# Substitutions in a nanobody against an acetyltransferase

Target acetyltransferase: MSTVEPNVILRGGPSTYLSEEQRICHVERLDEKLKLPRGDRYEHFEPTAESEVHEGVALRVFTWTGATQFAE

Starting nanobody, numbered sequentially: EVQLVESGGGLVQPGGSLRLSCAASGFLSSQDAVGWFRQAPGQEREFVAWIFNFNGGTYYSDSAKGRFTISRDNAKNTVYLQMNSLKPEDTGVYFCAKLDIFNTGSDDDISWGQGTQVTVSS

This is the structural model for those sequences.
Amino acid sequence: MSTVEPNVILRGGPSTYLSEEQRICHVERLDEKLKLPRGDRYEHFEPTAESEVHEGVALRVFTWTGATQFAE
Amino acid sequence: EVQLVESGGGLVQPGGSLRLSCAASGFLSSQDAVGWFRQAPGQEREFVAWIFNFNGGTYYSDSAKGRFTISRDNAKNTVYLQMNSLKPEDTGVYFCAKLDIFNTGSDDDISWGQGTQVTVSS
């Protein structure tokens, strides 16, 4: 079981896709876009300059910027 | 490069069960999502399920919810799809898919397996 401390919070996007717990995660690169699969599409989250404090931990905000289909 | 090998397909009667396996030849890292798609003859490939390594979350198609369960065994580098209450409309080739969800170098970074045939027929 990993005990890696979270550093990111994902904001925006489809409301039923990720629970609030699932939106808090650890990413290896804070300056790179994330592509999360939802069905047969990607949900895009891009880093911002903002942070939020959650239970005493500073989390970098990534904001949803749209969805794209998988390339064929 | 990670290669995916599916197994566990076969012929089963309606109401039966099958467990599919997707074995990865490389690391399944915390940055991976692994999932299953299926394709019936004359149909487009359709999503079945995803499992996300970074948060352990799962996401299912409407047709899979309540009947199929995706799971992961990191020690074996293997993802499973447990399929219960199978119906003839579940017939098709099931493909394993993997992507690095934090990879910013390519928009088309899905690795696909070769597929395993599932046939549900009396």
């Amino acid at each position: 079981m990993s005990t890696v401390e979270p550093n990111v919070i994902l904001r925006g996007g489809p409301s039923t896709y990720l629970s609030e717990e699932q939106r808090i995660c650890h990413v290896e690169r804070l300056d790179e876009k994330l592509k999360l699969p939802r069905g047969d599409r990607y949900e895009h989250f891009e880093p911002t300059a903002e942070s939020e404090v959650h239970e005493g931990v500073a989390l970098r905000v990534f904001t949803w910027t749209g969805a794209t289909q998988f390339a064929e | 490069e990670v290669q995916l090998v599916e197994s566990g397909g076969g012929l089963v009667q309606p109401g039966g069960s099958l467990r599919l396996s997707c074995a990865a030849s490389g690391f399944l890292s915390s940055q991976d999502a692994v999932g299953w798609f299926r394709q019936a003859p004359g149909q487009e490939r359709e999503f079945v399920a995803w499992i996300f390594n970074f948060n352990g979350g799962t996401y299912y198609s409407d047709s899979a919810k309540g009947r199929f369960t995706i799971s992961r065994d990191n020690a074996k580098n293997t993802v499973y799809l447990q399929m219960n209450s199978l119906k003839p409309e579940d017939t098709g080739v099931y493909f394993c898919a993997k992507l690095d969800i934090f990879n910013t170098g390519s928009d088309d970074d899905i690795s696909w397996g070769q597929g395993t045939q599932v046939t549900v027929s009396s």

All structures and binding changes described here were predicted by computation, and none was measured.

## Design 1: leucine 99 to isoleucine

Changing the binder's leucine 99 to isoleucine, in CDR3, had a neutral predicted effect, so the starting sequence remained the working design. Isoleucine kept the packing against target Pro37 and Tyr42 and also reached Phe70, while binder Tyr59 lost contact with target Gly39.

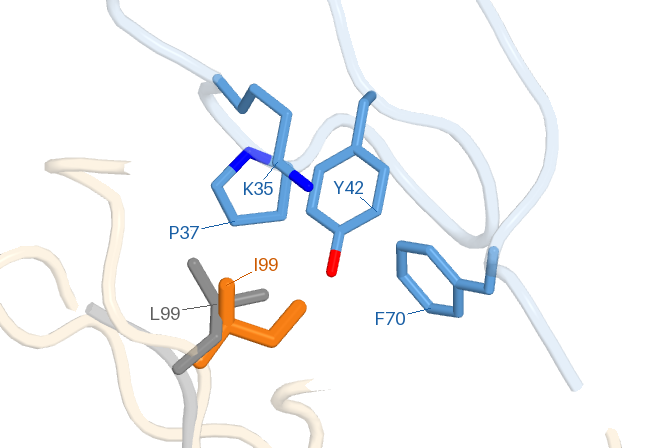
Leucine 99 (gray) to isoleucine (orange), with target Lys35, Pro37, Tyr42 and Phe70 (blue). Throughout, dashed lines are the polar contacts of just the one model drawn; some don't hold up in repeat predictions, and the text doesn't count them.

## Design 2: tyrosine 59 to leucine, aspartate 107 to arginine

The predicted effect of these CDR2 and CDR3 substitutions was neutral, and neither was kept. Leu59 retained target Tyr17 and Arg38 but not Gly39. Asp107 had only grazed target Tyr42, whereas the longer arginine reached Ala71 and Glu72. Binder Gln31 also gained hydrogen bonds to the target backbone, without net benefit.

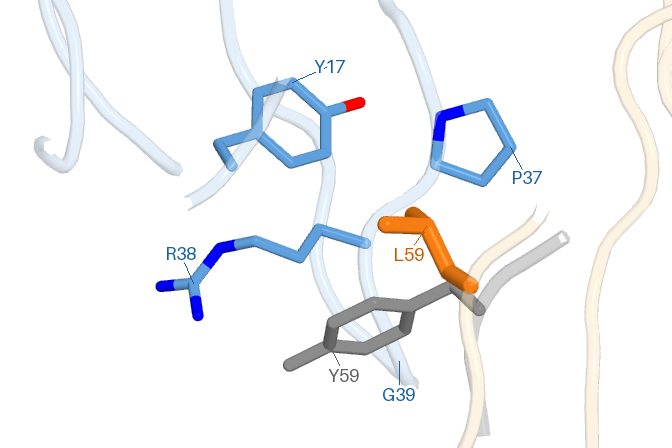
Tyrosine 59 to leucine, with target Tyr17, Arg38 and Gly39.

## Design 3: glutamine 31 to tyrosine, tryptophan 50 to leucine

This pair had a strongly negative predicted effect and was dropped. In CDR1, Gln31 had rested against target Glu28. In CDR2, Trp50 had packed against target Pro37 and Phe70 and hydrogen-bonded to the Gly39 backbone. The variant could not be placed reliably on the target. Leucine lacks tryptophan's broad ring and side-chain donor, a plausible cause, but Tyr31 may also have contributed.

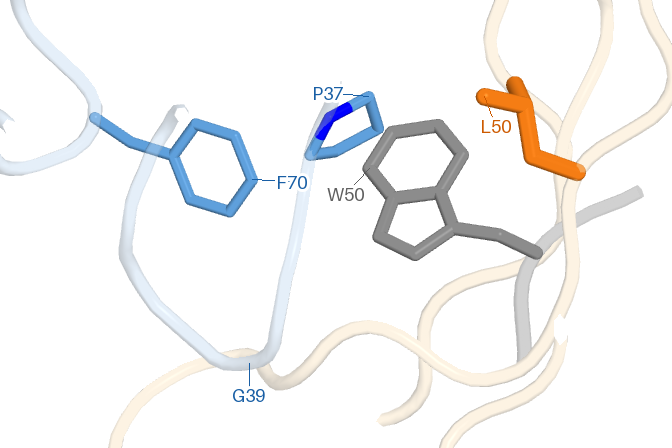
Tryptophan 50 to leucine, with target Pro37, Gly39 and Phe70.

## Design 4: glutamine 31 to lysine

Lysine at position 31 left predicted binding about the same and was not adopted. Although opposite in charge to target Glu28, it gave up glutamine's contact there and found no stable replacement.

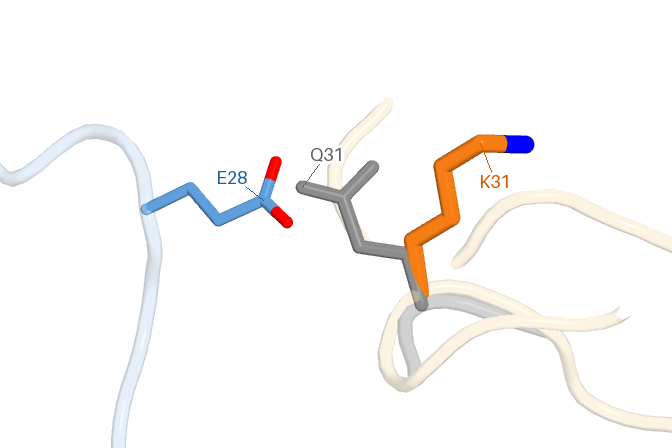
Glutamine 31 to lysine, beside target Glu28.

## Design 5: glutamine 31 to leucine

With leucine at the same position, the predicted effect was negative, and glutamine stayed. No dependable bound arrangement emerged. Losing the contact with target Glu28 seems an insufficient explanation, since lysine had lost it harmlessly. This site may instead prefer a polar side chain.

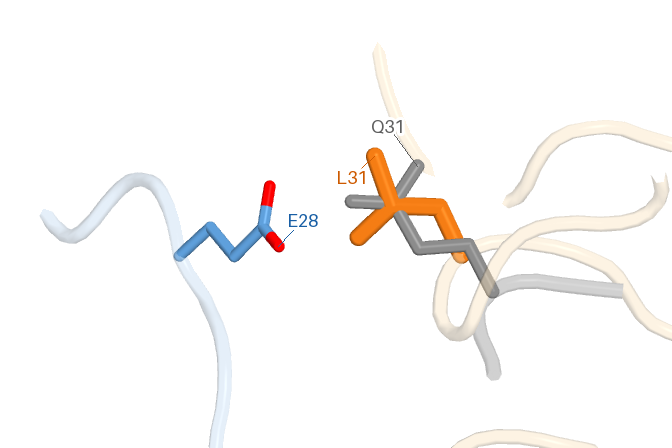
Glutamine 31 to leucine, beside target Glu28.

## Design 6: leucine 99 to valine, phenylalanine 102 to leucine

Shrinking both CDR3 side chains was neutral in the prediction, leaving the working design unchanged. Val99 still met target Pro37 and Tyr42. Phe102 had packed against target Val27 and Leu34, while Leu102 only brushed Leu34 and nearby charged residues. Binder Gln31 gained a hydrogen bond to the target His26 backbone.

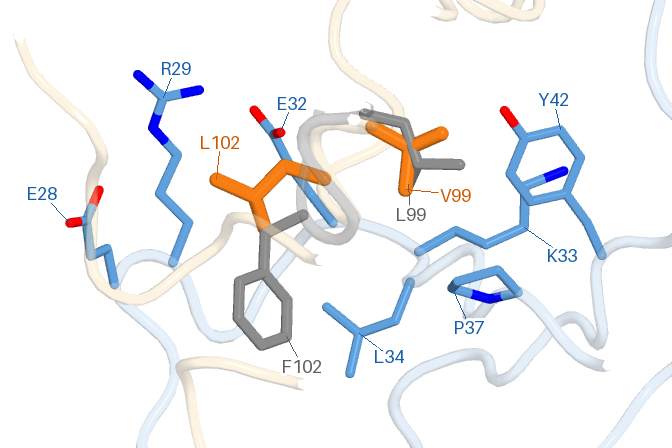
Leucine 99 to valine and phenylalanine 102 to leucine, with target Leu34, Pro37 and Tyr42.

## Design 7: phenylalanine 102 to leucine

On its own, leucine at position 102 had a neutral predicted effect and was not kept. The ring's packing gave way to faint contacts with target Glu28, Lys33 and Leu34. Binder Asn103 gained packing and a backbone hydrogen bond with target Lys33, which may have compensated.

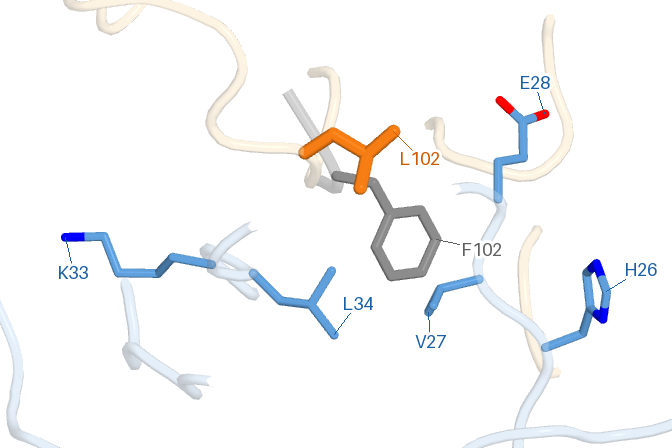
Phenylalanine 102 to leucine, with target Val27, Glu28, Lys33 and Leu34.

## Design 8: tyrosine 59 to serine

Serine at CDR2 position 59 made no appreciable predicted difference and was set aside. Tyrosine's contacts with target Tyr17, Arg38 and Gly39 disappeared, and binder Phe52 also lost target Tyr17. Meanwhile, binder Gln31 gained hydrogen bonds to the backbone of target His26 and Glu28. The ring at position 59 appeared dispensable.

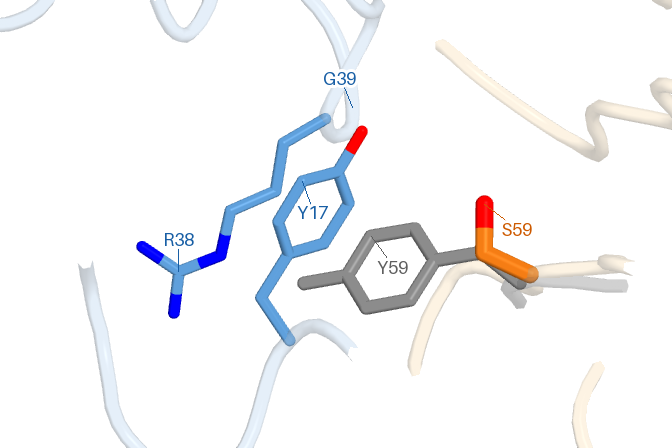
Tyrosine 59 to serine, with target Tyr17, Arg38 and Gly39.

## Design 9: leucine 99 to isoleucine, aspartate 107 to tyrosine

The predicted effect of this CDR3 pair was neutral, and it was not carried forward. Ile99 preserved the packing against target Pro37 and Tyr42, and Tyr107 reached target Phe70. Binder Phe37, Trp50 and Ile110 already contacted that ring, so perhaps little remained to be gained.

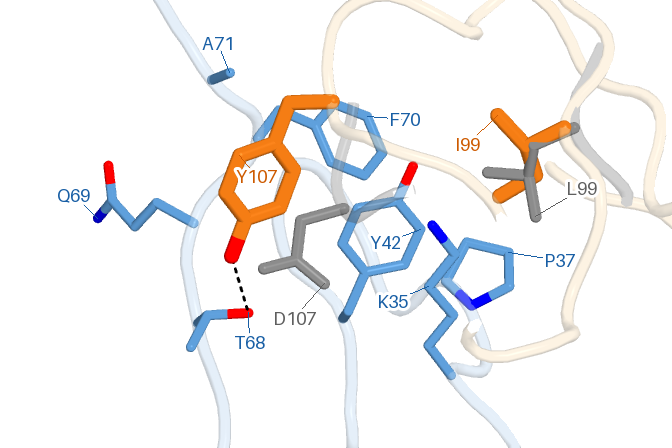
Leucine 99 to isoleucine and aspartate 107 to tyrosine, with target Pro37, Tyr42 and Phe70.

## Design 10: phenylalanine 52 to tyrosine, serine 106 to proline

Together, these substitutions had a positive predicted effect, and both entered the working design. In CDR2, Tyr52 kept phenylalanine's packing against target Tyr17 and Pro37, while its hydroxyl added hydrogen bonds to Tyr17 and the Pro37 backbone. Binder Gln31 gained contact with target Val27 and a hydrogen bond to the Glu28 backbone.

Position 106 had no lasting target contact before or after, though proline may have stiffened CDR3. The hydroxyl offers the more visible explanation, but neither substitution was tested alone.

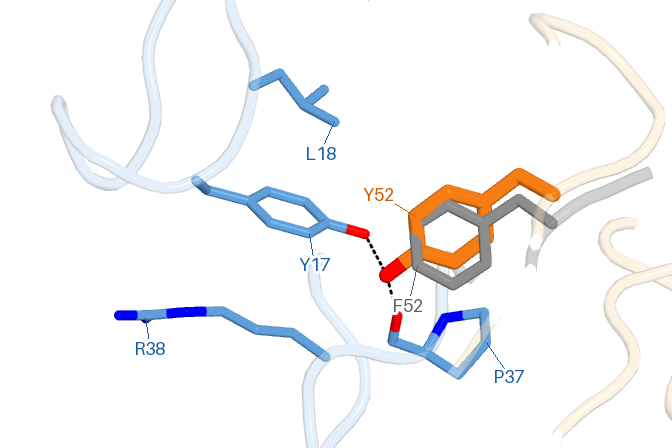
Phenylalanine 52 to tyrosine, with target Tyr17 and Pro37.

## Design 11: isoleucine 101 to leucine

Leucine at CDR3 position 101 had a negative predicted effect and was discarded. It kept isoleucine's packing against target Leu34 and Leu36 and the backbone hydrogen bond with Lys35, and even added Pro37. However, binder Gln31 lost its newly gained contacts, and binder Tyr52 stopped packing against target Tyr17. Moving the side-chain branch may have shifted how the nanobody sat.

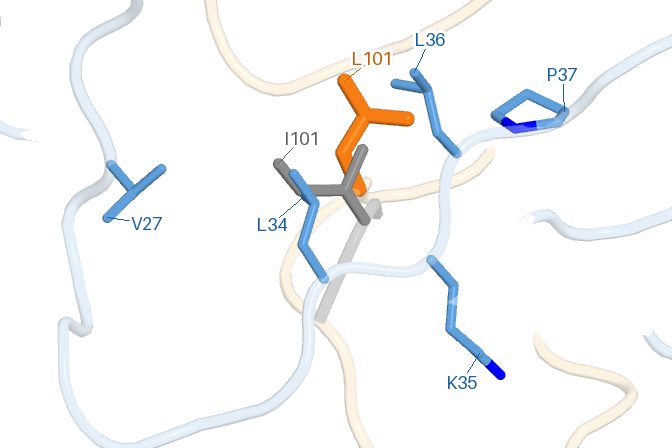
Isoleucine 101 to leucine, with target Leu34, Lys35, Leu36 and Pro37.

## Design 12: phenylalanine 54 to isoleucine, asparagine 103 to aspartate

The prediction for this pair was positive, making it the new working design. In CDR2, Ile54 retained the packing against target Cys25 and Leu36 and added a backbone hydrogen bond with His26, possibly because a smaller side chain let the main chains approach.

In CDR3, Asn103 had only skimmed target Lys35 and Tyr42, whereas Asp103 hydrogen-bonded to Lys35 through its own backbone. A negative charge may also suit the nearby target lysines. The contributions of the substitutions could not be separated.

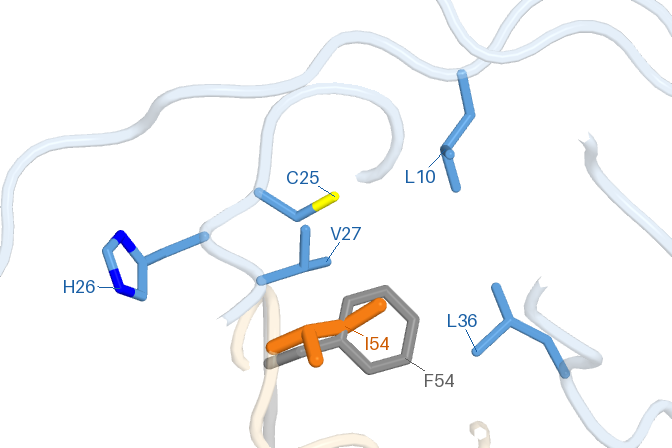
Phenylalanine 54 to isoleucine, with target Cys25, His26 and Leu36.

## Design 13: tyrosine 59 to leucine, isoleucine 101 to valine

These smaller side chains gave a neutral predicted effect and were not retained. Leu59 still met target Tyr17 and Arg38, and Val101 preserved the contacts with target Leu34, Lys35 and Leu36. Like isoleucine, valine branches at the beta carbon, which may explain why position 101 tolerated it better than leucine.

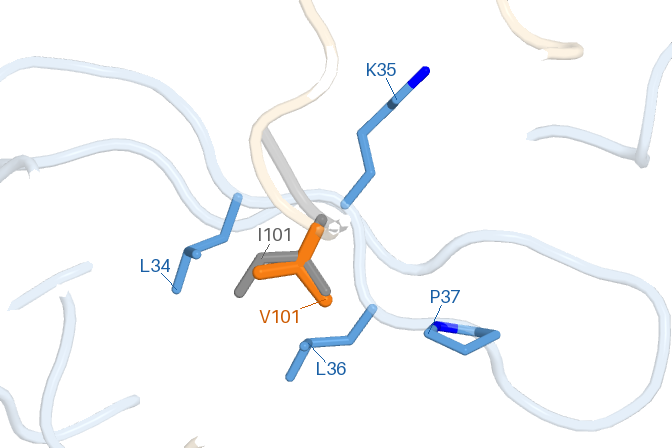
Isoleucine 101 to valine, with target Leu34, Lys35 and Leu36.

## Design 14: tyrosine 52 to threonine, phenylalanine 102 to leucine

Replacing both rings had a negative predicted effect, so the working design stood. Thr52 lost tyrosine's hydrogen bonds and scarcely reached target Pro37. Leu102 kept target Leu34 but lost Val27 and Arg29. Binder Ile54 also lost its bond to target His26 and its packing against Leu36. Either substitution could have loosened the fit.

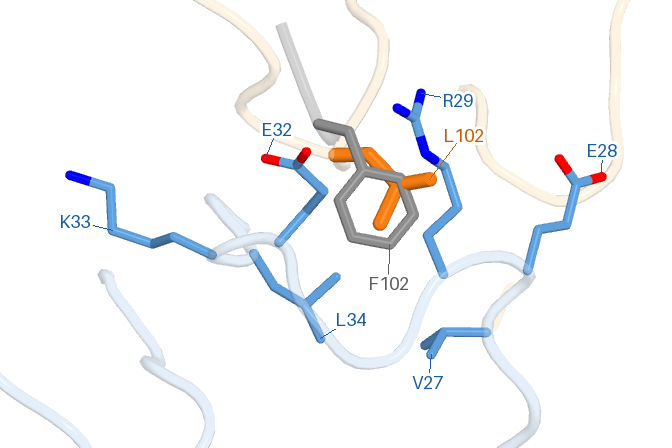
Phenylalanine 102 to leucine, with target Val27, Arg29 and Leu34.

## Design 15: glycine 105 to serine

Serine at CDR3 position 105 was predicted to be neutral and was not kept. Neither glycine nor serine engaged the target consistently. A salt bridge appeared between binder Asp108 and target Lys35 but brought no evident advantage.

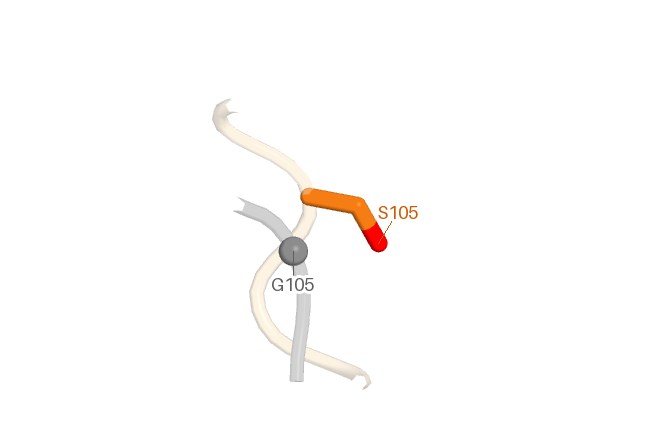
Glycine 105 to serine, with no target residue near enough to show.

## Design 16: asparagine 55 to isoleucine, phenylalanine 102 to tyrosine

The combined predicted effect was negative, and both substitutions were dropped. In CDR2, Ile55 lost asparagine's hydrogen bond to the target Gln22 backbone and traded Cys25 for Leu36. Tyr102 kept the ring's packing and added hydrogen bonds to the backbone of target Glu28 and Arg29.

Other polar contacts formed too, but binder Ser30 and Ile54 lost their bonds to target Glu28 and His26, respectively. Disturbing CDR2 may have outweighed the gains, although tyrosine could also have been responsible.

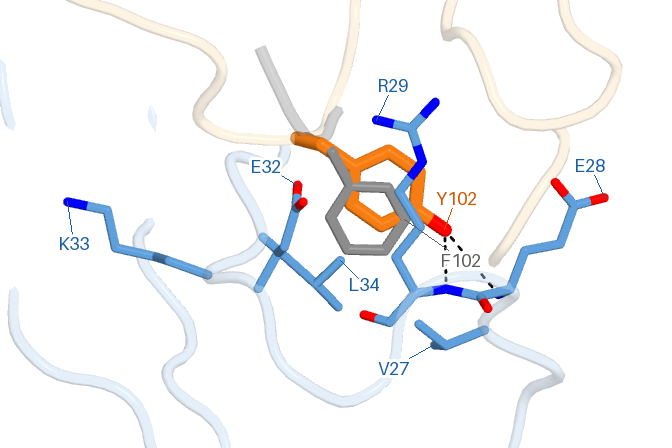
Phenylalanine 102 to tyrosine, with target Val27, Glu28, Arg29 and Leu34.

## Design 17: alanine 33 to lysine, tyrosine 52 to threonine

A strongly negative predicted effect ruled out this pair. Binder Ala33, in CDR1, and Tyr52 had both lain against target Pro37, and the variant yielded no reliable bound structure. A long, charged lysine may not fit where alanine sat, compounding the loss of tyrosine, but it was not tested alone.

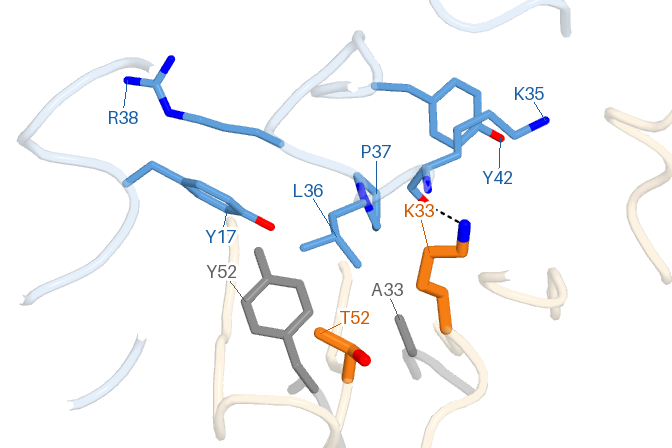
Alanine 33 to lysine and tyrosine 52 to threonine, with target Tyr17, Pro37 and Tyr42.

## Design 18: aspartate 100 to asparagine

Asparagine at CDR3 position 100 had a positive predicted effect and joined the working design. Aspartate had made no persistent target contact, and asparagine only grazed target Lys35, while binder Gln31 gained a hydrogen bond to the target His26 backbone. The local contacts explain little, and removing the charge may have acted indirectly through the loop's shape.

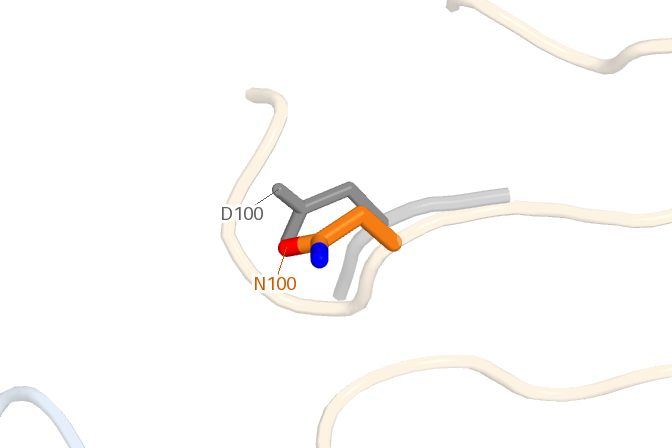
Aspartate 100 to asparagine, with no target residue near enough to show.

## Design 19: phenylalanine 102 to leucine

In this background, leucine at position 102 had a negative predicted effect, and phenylalanine stayed. The ring had spread across target Val27, Arg29, Glu32, Lys33 and Leu34, while leucine made only glancing contacts. Binder Asp103 switched from target Lys35 to Lys33, forming a salt bridge there, and binder Gln31 lost its bond to target His26. The same substitution had been neutral in design 7, perhaps because the ring then had less packing to lose.

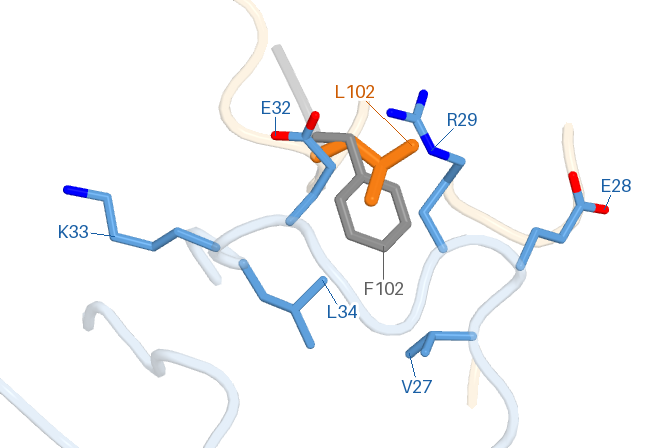
Phenylalanine 102 to leucine, with target Val27, Arg29, Glu32, Lys33 and Leu34.

## The final design

Design 18 was the best overall. It carried phenylalanine 52 to tyrosine, phenylalanine 54 to isoleucine, aspartate 100 to asparagine, asparagine 103 to aspartate and serine 106 to proline. Relative to the start, the predicted effect was strongly positive, with moderate confidence in the modelled interface.

Final sequence: EVQLVESGGGLVQPGGSLRLSCAASGFLSSQDAVGWFRQAPGQEREFVAWIYNINGGTYYSDSAKGRFTISRDNAKNTVYLQMNSLKPEDTGVYFCAKLNIFDTGPDDDISWGQGTQVTVSS

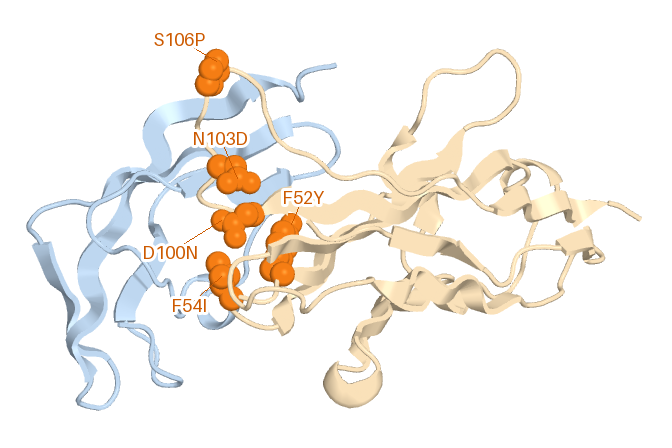
The final complex, with the target pale blue, the binder pale orange and the substituted side chains as orange spheres.

## What this target wants from a binder

The predictions favored hydrophobic packing along target Leu34, Leu36 and Pro37, supported by hydrogen bonds to the target backbone. Around Pro37, the preferred binder had a small Ala33 and the hydrogen-bonding aromatics Trp50 and Tyr52, while leucine, isoleucine or valine served at position 99. Binder Phe37 and Ile110 helped cover target Phe70.

In CDR3, the predictions favored a beta-branched side chain at 101, phenylalanine at 102 once its packing had broadened, and asparagine over aspartate at 100. Binder Asp103 and Pro106 belonged to favorable pairs, with their own contributions unresolved. Along target Gln22 to Glu28, the preferred binder used polar Gln31 and Asn55 and an aliphatic Ile54. Changes at binder positions 59, 105 and 107 made little predicted difference.

The predictions argued against leucine at binder positions 31 and 101, and at 102 in the final background. Less certainly, because the evidence came from pairs, they also disfavored lysine at 33, isoleucine at 55 combined with tyrosine at 102, and removing the ring at 50 or 52.